# Fitting an antibody to a NIL domain-containing protein

Our target is a NIL domain-containing protein from Bacteroidota. The site spans a positively charged helix and a neighbouring strand with acidic residues along it.

Here is the target: MKLNLLSCDAQRPDRRAIANCIVAISSNISESLSNELTGILLEGDAVEIEIEDKDTASALRALRKLDIDYEIIE

And here is our starting antibody Fv: VH: EVKLEESGGGLVQPGGSMKLSCVASGFYSLLQEFNWVRQSPEKGLEWVAEILTLGYSPVTYYAESVKGRFTISSDKSKRSVYLQMNNLRAEDTGIYFCSLRLGRFSYWGQGTLVTVSS VL: QAVVTQESALTTSPGETVTLTCRSSTGADLDELEVNWVQEKPDHLFTGLIGGTSKRSPGVPARFSGSLIGDKAALTITGAQTDDEAIYFCALEFDETIVFGGGTKLTVL

Predicted starting complex, target first:
Amino acid sequence: MKLNLLSCDAQRPDRRAIANCIVAISSNISESLSNELTGILLEGDAVEIEIEDKDTASALRALRKLDIDYEIIE
Amino acid sequence: EVKLEESGGGLVQPGGSMKLSCVASGFYSLLQEFNWVRQSPEKGLEWVAEILTLGYSPVTYYAESVKGRFTISSDKSKRSVYLQMNNLRAEDTGIYFCSLRLGRFSYWGQGTLVTVSS
Amino acid sequence: QAVVTQESALTTSPGETVTLTCRSSTGADLDELEVNWVQEKPDHLFTGLIGGTSKRSPGVPARFSGSLIGDKAALTITGAQTDDEAIYFCALEFDETIVFGGGTKLTVL
Repeated sequence: MKLNLLSCDAQRPDRRAIANCIVAISSNISESLSNELTGILLEGDAVEIEIEDKDTASALRALRKLDIDYEIIE
Repeated sequence: EVKLEESGGGLVQPGGSMKLSCVASGFYSLLQEFNWVRQSPEKGLEWVAEILTLGYSPVTYYAESVKGRFTISSDKSKRSVYLQMNNLRAEDTGIYFCSLRLGRFSYWGQGTLVTVSS
Repeated sequence: QAVVTQESALTTSPGETVTLTCRSSTGADLDELEVNWVQEKPDHLFTGLIGGTSKRSPGVPARFSGSLIGDKAALTITGAQTDDEAIYFCALEFDETIVFGGGTKLTVL
């Protein structure tokens, strides 16, 4: 399943938690790439990630807890 | 303004089948997380099913009480979600609501009544 | 298999602060779940009030707030109004299931 991460609406975004979440829910994203993607997301640009279908519900809940808006692409 | 309209309810005998529809309007980019929820005097509110995709192979979840009998589906071009209900039982009687998640917030339709009676 | 428990009924008066509670029979850690609150008014008019445990939905009056208190989720109405008379449901969102409480009927006299 592919997700488009659109924005983070938190007043004080937790960059470390967001980067850790992206690593945890994505199958092949390194810590370095995740930190870069987190920076792009917090600057207001969308980022695309891929998650396993079996992990979809837990991944979406983790993103919502971090105030991340997303859309499902596939 | 998000609006949901359910249809397709009515009277049906036990063992029968029925298909419910939900049409959504107001928002286009976030119409991906729909739920069917039913209400009865005996059980109160009961979650029935969820659909999580616009893709060819949707991710779906079902309550144990309806697994194997109910199928949730969608038609992105019609902005519609469906609930196919087979082998209906008396305990399936209730008002069926379509609920849409946008971010953390839920939006609800007005419901459609399903009565399963012999 | 989890059962979600709410008070069956509460009575309050206009201007009072009232707290409705919601808990899981299994003792699930509510910090790791999402708790939602939904209001039902006649005739079957459902409005999402609180999502993500504490986030008030757009257009919901500021007197409604969601929180966690001990092992329970709480919906607090600060300065209740007569039109707050309704049935209030909580829902616990697990990974693959959603479980509703039995609902609390709030009377405002």

Every structure and binding effect we discuss is inferred by computation, not observed. Heavy-chain (HC) and light-chain (LC) residues are numbered sequentially along each chain, and residues without a chain label are the target's. Each candidate is compared with the parent sequence, meaning the best design so far.

## The helix face

We begin with HC E33I and LC E34W, and the candidate is expected to be a much weaker binder. In the parent, both glutamates form salt bridges with Arg64, and HC Glu33 also hydrogen-bonds to Tyr70. Hydrophobic replacements can do neither, and no reliable pose emerges, though we cannot divide the blame between them.

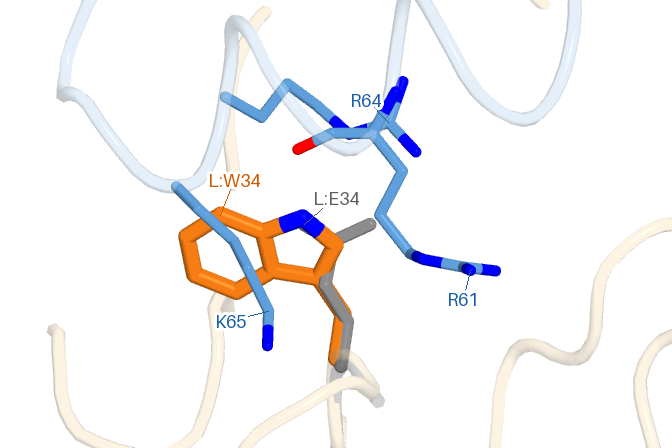
LC E34W overlaid on the parent's pose near Arg61, Arg64 and Lys65, with the old side chain gray, the new one orange and target residues blue. Dashes in these pictures mark polar contacts in a single prediction; only those that persist from model to model count as bonds in the text.

LC E32I, in CDR-L1, is less likely to bind, by the model. The glutamate only brushes Arg61 and Lys65, yet with isoleucine the placement becomes uncertain. Perhaps its negative charge helps even at a distance.

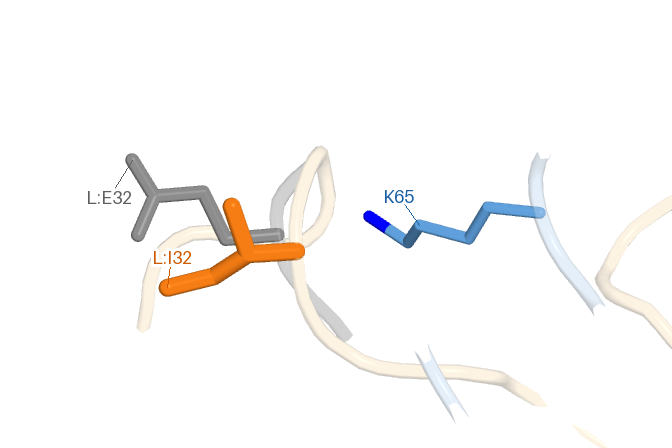
LC E32I overlaid on the parent's pose beside Lys65.

Now take HC L52F/R101K with LC D95E, which is far inferior by the score. HC Leu52 rests on Thr56 and Leu60, HC Arg101 sits near the like-charged Arg64, and LC Asp95 pairs with Arg61. The charges are conserved but the shapes change, and no dependable pose remains to show which change matters.

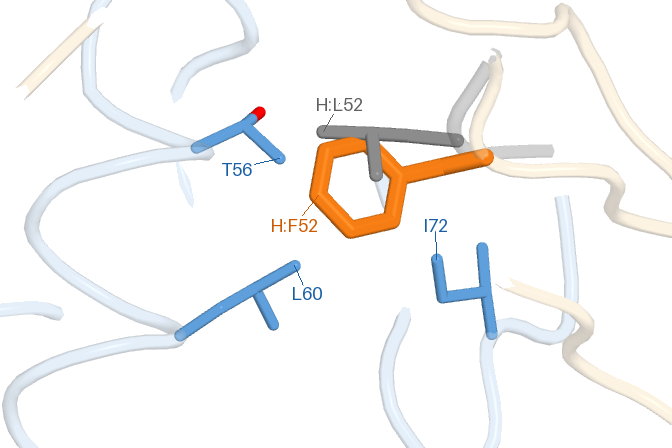
HC L52F overlaid on the parent's pose among Thr56, Leu60 and Ile72.

## The LC loops around Arg61

With LC F94Y, we have a candidate that is expected to be a stronger binder, and it becomes the parent sequence. This CDR-L3 ring grazes Arg61 with or without the added hydroxyl, so the contacts don't explain the gain.

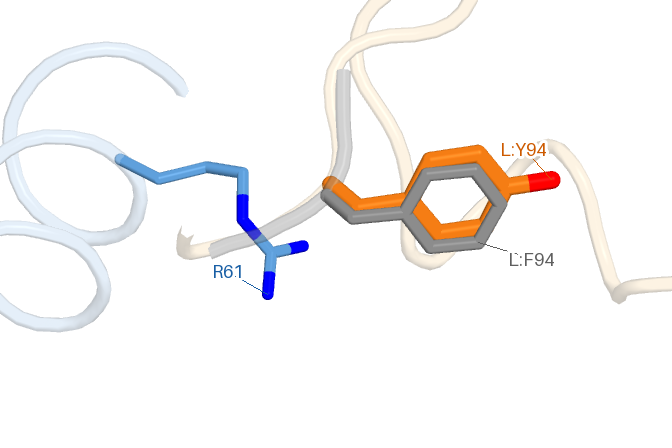
LC F94Y beside Arg61.

Combining HC L30K with LC T53N/D95S makes binding much less likely, by the model, and leaves the pose unresolved. HC Leu30 lies against Glu71 in the parent, while LC Thr53 has no lasting contact. Serine cannot replace the salt bridge from LC Asp95 to Arg61, which makes it a suspect, but only that.

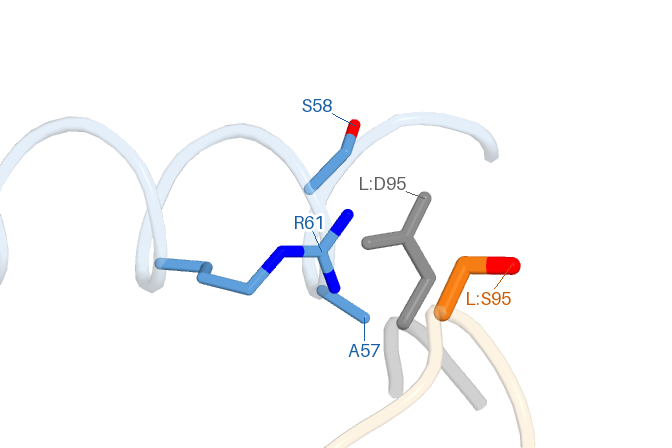
LC D95S near Ala57, Ser58 and Arg61.

LC D29A leaves the score essentially unchanged, and we keep the parent. Neither side chain at this CDR-L1 position engages the target steadily. A backbone hydrogen bond from LC Leu33 to Lys65 disappears, at no evident cost.

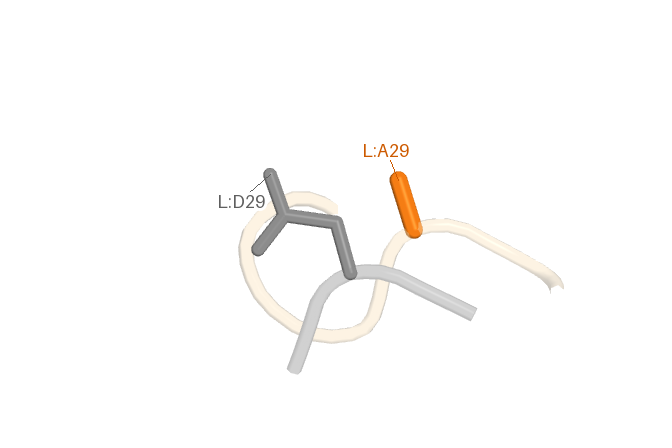
LC D29A, with no target residue close enough to draw.

What about LC D95Y? We expect a much weaker binder. The aspartate fits against Ser58 and offers Arg61 an opposite charge, whereas tyrosine is bulky and neutral and yields no trustworthy pose. Either added size or lost charge could be responsible.

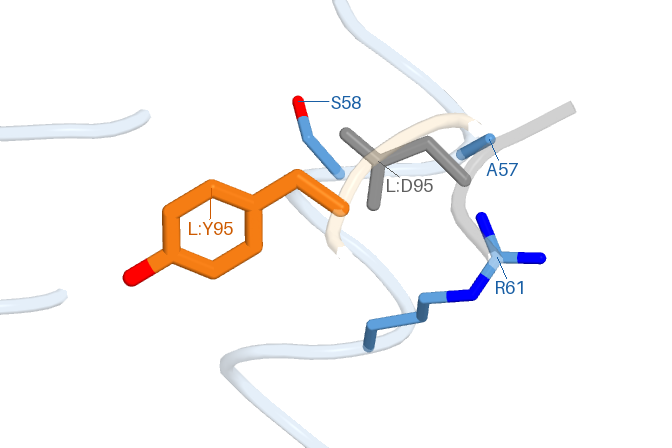
LC D95Y near Ala57, Ser58 and Arg61.

## The strand edge and Lys65

Next comes HC L30K/L52I/G103L, far superior by the score, and we carry all three mutations forward. HC Lys30 hydrogen-bonds to the backbone of Tyr70, where leucine simply leaned on Glu71. HC Ile52 covers Thr56 and Leu60, while leucine in this parent reaches just Thr56. In CDR-H3, a glycine that hardly met Arg64 gives way to HC Leu103, which packs against Asp69 and Tyr70.

HC Gln32 and HC Thr53 also gain hydrogen bonds to Glu74. A fuller grip on the strand plausibly explains the result, but no single mutation can claim it.

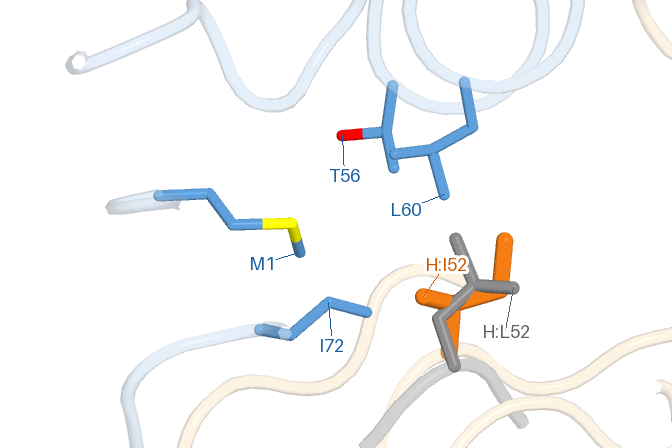
HC L52I among Met1, Thr56, Leu60 and Ile72.

LC L33A/T53N is more likely to bind, by the model, and this pair joins the parent sequence. LC Ala33 keeps leucine's backbone hydrogen bond to Lys65, which needs no large side chain. LC Asn53 just reaches Lys65, unlike threonine, while HC Val59 slips off Thr56. These small shifts offer no clear explanation.

With HC L30K and LC T53N both now accommodated, suspicion over their earlier combination falls more heavily on LC D95S.

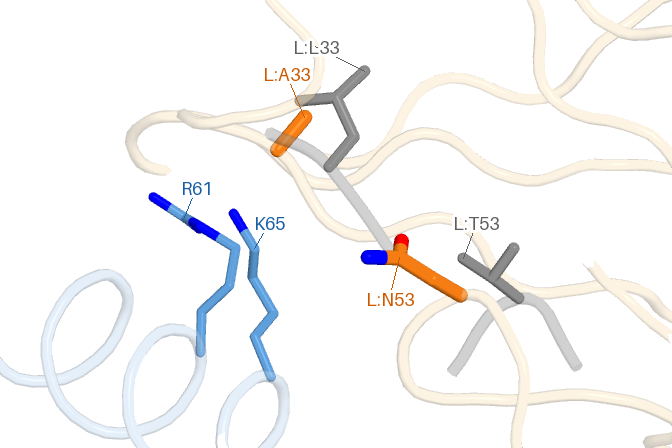
LC L33A/T53N near Arg61 and Lys65.

For HC Q32E, the expectation is a much weaker binder. This CDR-H1 glutamine packs on Ile72 and hydrogen-bonds to its backbone and to Glu74. Glutamate holds none of these contacts, and HC Thr53 and HC Gly55 lose contacts with Glu74 too. The likely reason is that an amide can donate hydrogen bonds, while a carboxylate cannot and is repelled by the acidic strand.

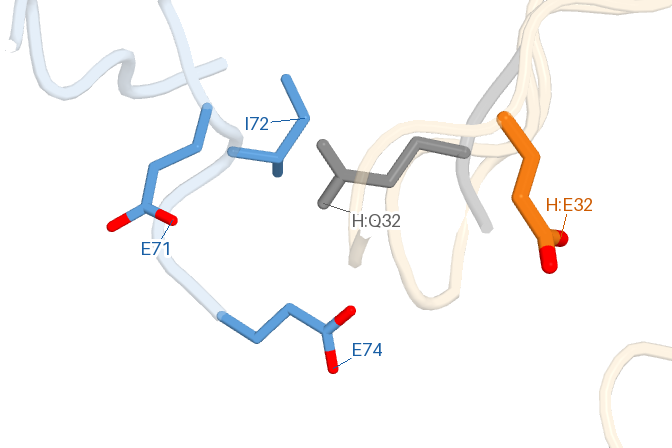
HC Q32E beside Glu71, Ile72 and Glu74.

## CDR-L3 and the HC loops

LC T97H proves inferior by the score. Neither residue has a steady target contact, so the effect is presumably indirect. CDR-L1 gains a backbone bond to Arg61 but loses one to Lys65, and HC contacts with Asp67 and Glu74 thin out.

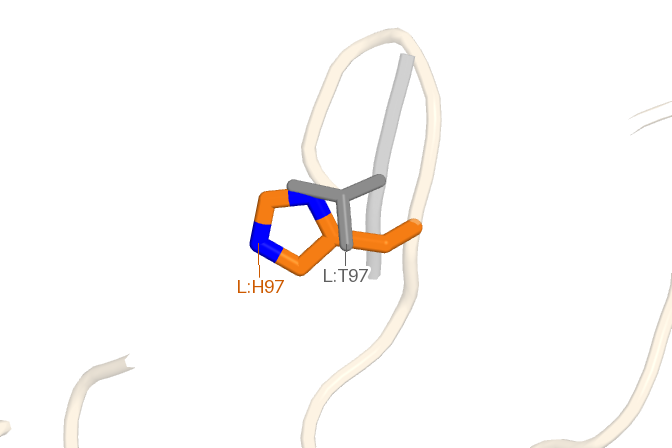
LC T97H, with no target residue within drawing range.

Pair HC Q32E with LC D95S, and the candidate is much less likely to bind, by the model. The glutamine's bonding to the strand is again forfeited, and LC Asp95, which now meets Arg61 through a backbone hydrogen bond, is shortened. No convincing pose forms. Since HC Q32E is costly alone, we learn little about the serine.

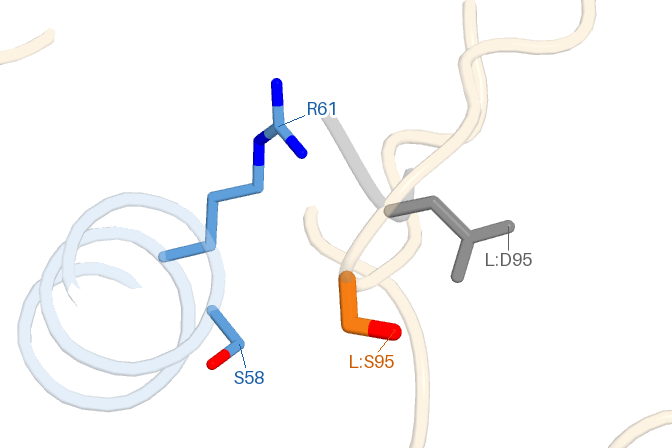
LC D95S near Ser58 and Arg61.

HC L54F/L103I with LC D95N is expected to be a far weaker binder. HC Phe54 skims Glu74 as leucine does, and LC Asn95 keeps the backbone bond to Arg61 but lacks the charge. HC Ile103 stays on Tyr70 while trading Asp69 for Arg64, and neighbouring HC Arg104 loses its salt bridge to Asp67. Altered CDR-H3 packing and the missing charge are both possible causes.

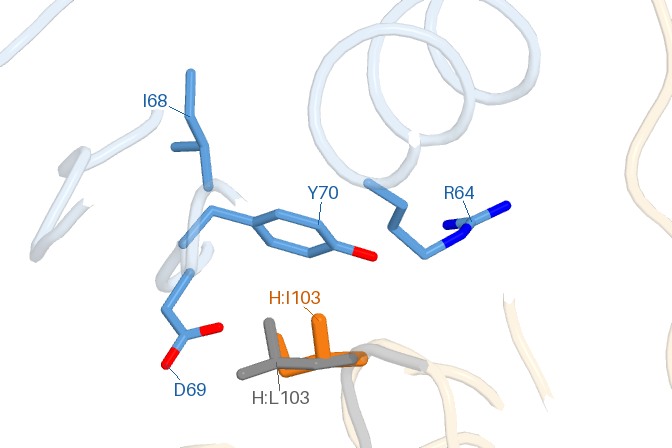
HC L103I among Arg64, Ile68, Asp69 and Tyr70.

## The residues facing Arg64

By the score, HC S29G/R101Q with LC E93L is greatly inferior. HC position 29 stays clear of the target. HC Gln101 removes a positive charge near Arg64, which might seem helpful, but also gives up arginine's packing there. LC Leu93 makes a backbone bond to Arg61, but glutamate's salt bridge to Arg64 is gone.

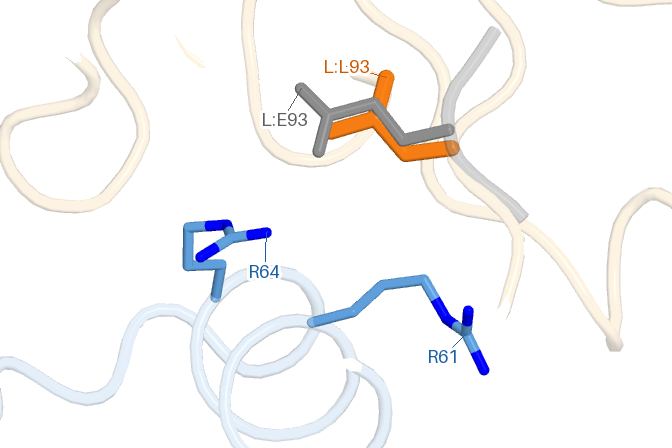
LC E93L near Arg61 and Arg64.

LC E93L alone is also much less likely to bind, by the model, and finds no settled pose. So this mutation is enough for a large loss, probably because leucine cannot balance the charge of Arg64.

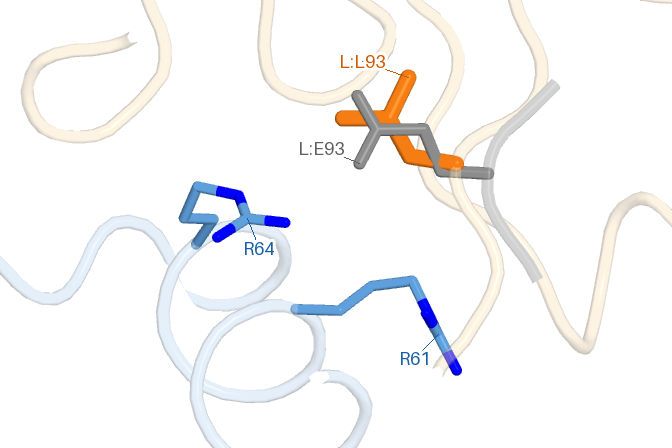
LC E93L overlaid on the parent's pose by Arg61 and Arg64.

From HC E33D, we expect a much weaker binder. Aspartate keeps the charge but is one methylene shorter, and the complex cannot be placed with confidence. It may lack the reach that lets glutamate pair with Arg64 while bonding to and packing on Tyr70.

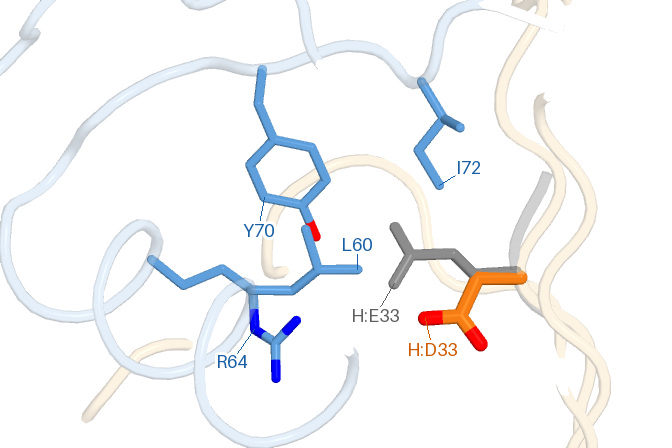
HC E33D overlaid on the parent's pose among Leu60, Arg64, Tyr70 and Ile72.

## What this target wants from a binder

Our best design carries HC L30K/L52I/G103L and LC L33A/T53N/F94Y. It is expected to be a much stronger binder than the start, and its interface is predicted with confidence.

Its sequence is: VH: EVKLEESGGGLVQPGGSMKLSCVASGFYSKLQEFNWVRQSPEKGLEWVAEIITLGYSPVTYYAESVKGRFTISSDKSKRSVYLQMNNLRAEDTGIYFCSLRLLRFSYWGQGTLVTVSS VL: QAVVTQESALTTSPGETVTLTCRSSTGADLDEAEVNWVQEKPDHLFTGLIGGNSKRSPGVPARFSGSLIGDKAALTITGAQTDDEAIYFCALEYDETIVFGGGTKLTVL

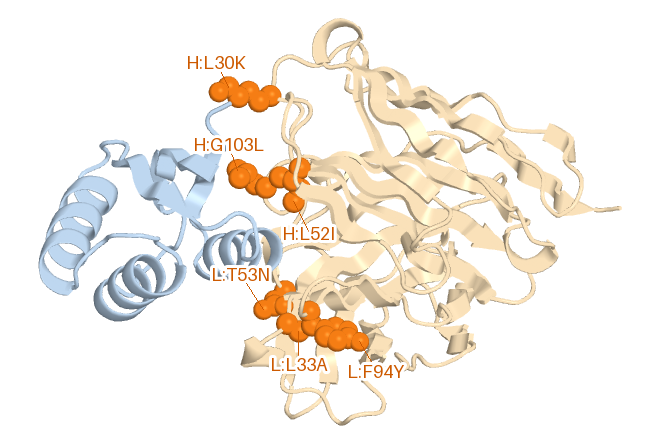
The whole final complex, with the target pale blue, the binder pale orange and side chains that differ from the start as orange spheres.

On the helix, the predictions favor acids. Glutamates at HC 33, LC 34 and LC 93 surround Arg64, with the clearest evidence for HC 33 and LC 93. Near Arg61, they favor keeping LC Glu32 and LC Asp95, with tyrosine at LC 94.

Along the acidic strand and the nearby loop, they favor hydrogen-bond donors and positive charges. HC Gln32 holds Ile72 and Glu74, HC Lys30 pairs with Glu71, and HC Arg104 and LC Lys55 meet Asp67. Aliphatic side chains complete the modelled fit, with HC Ile52 on Thr56 and Leu60 and HC Leu103 on Asp69 and Tyr70, although these two and HC Lys30 are supported only as a set.

The predictions argue against making the acids around Arg64 hydrophobic, shortening HC Glu33, putting a bulky ring at LC 95, or bringing a negative charge to the strand at HC 32.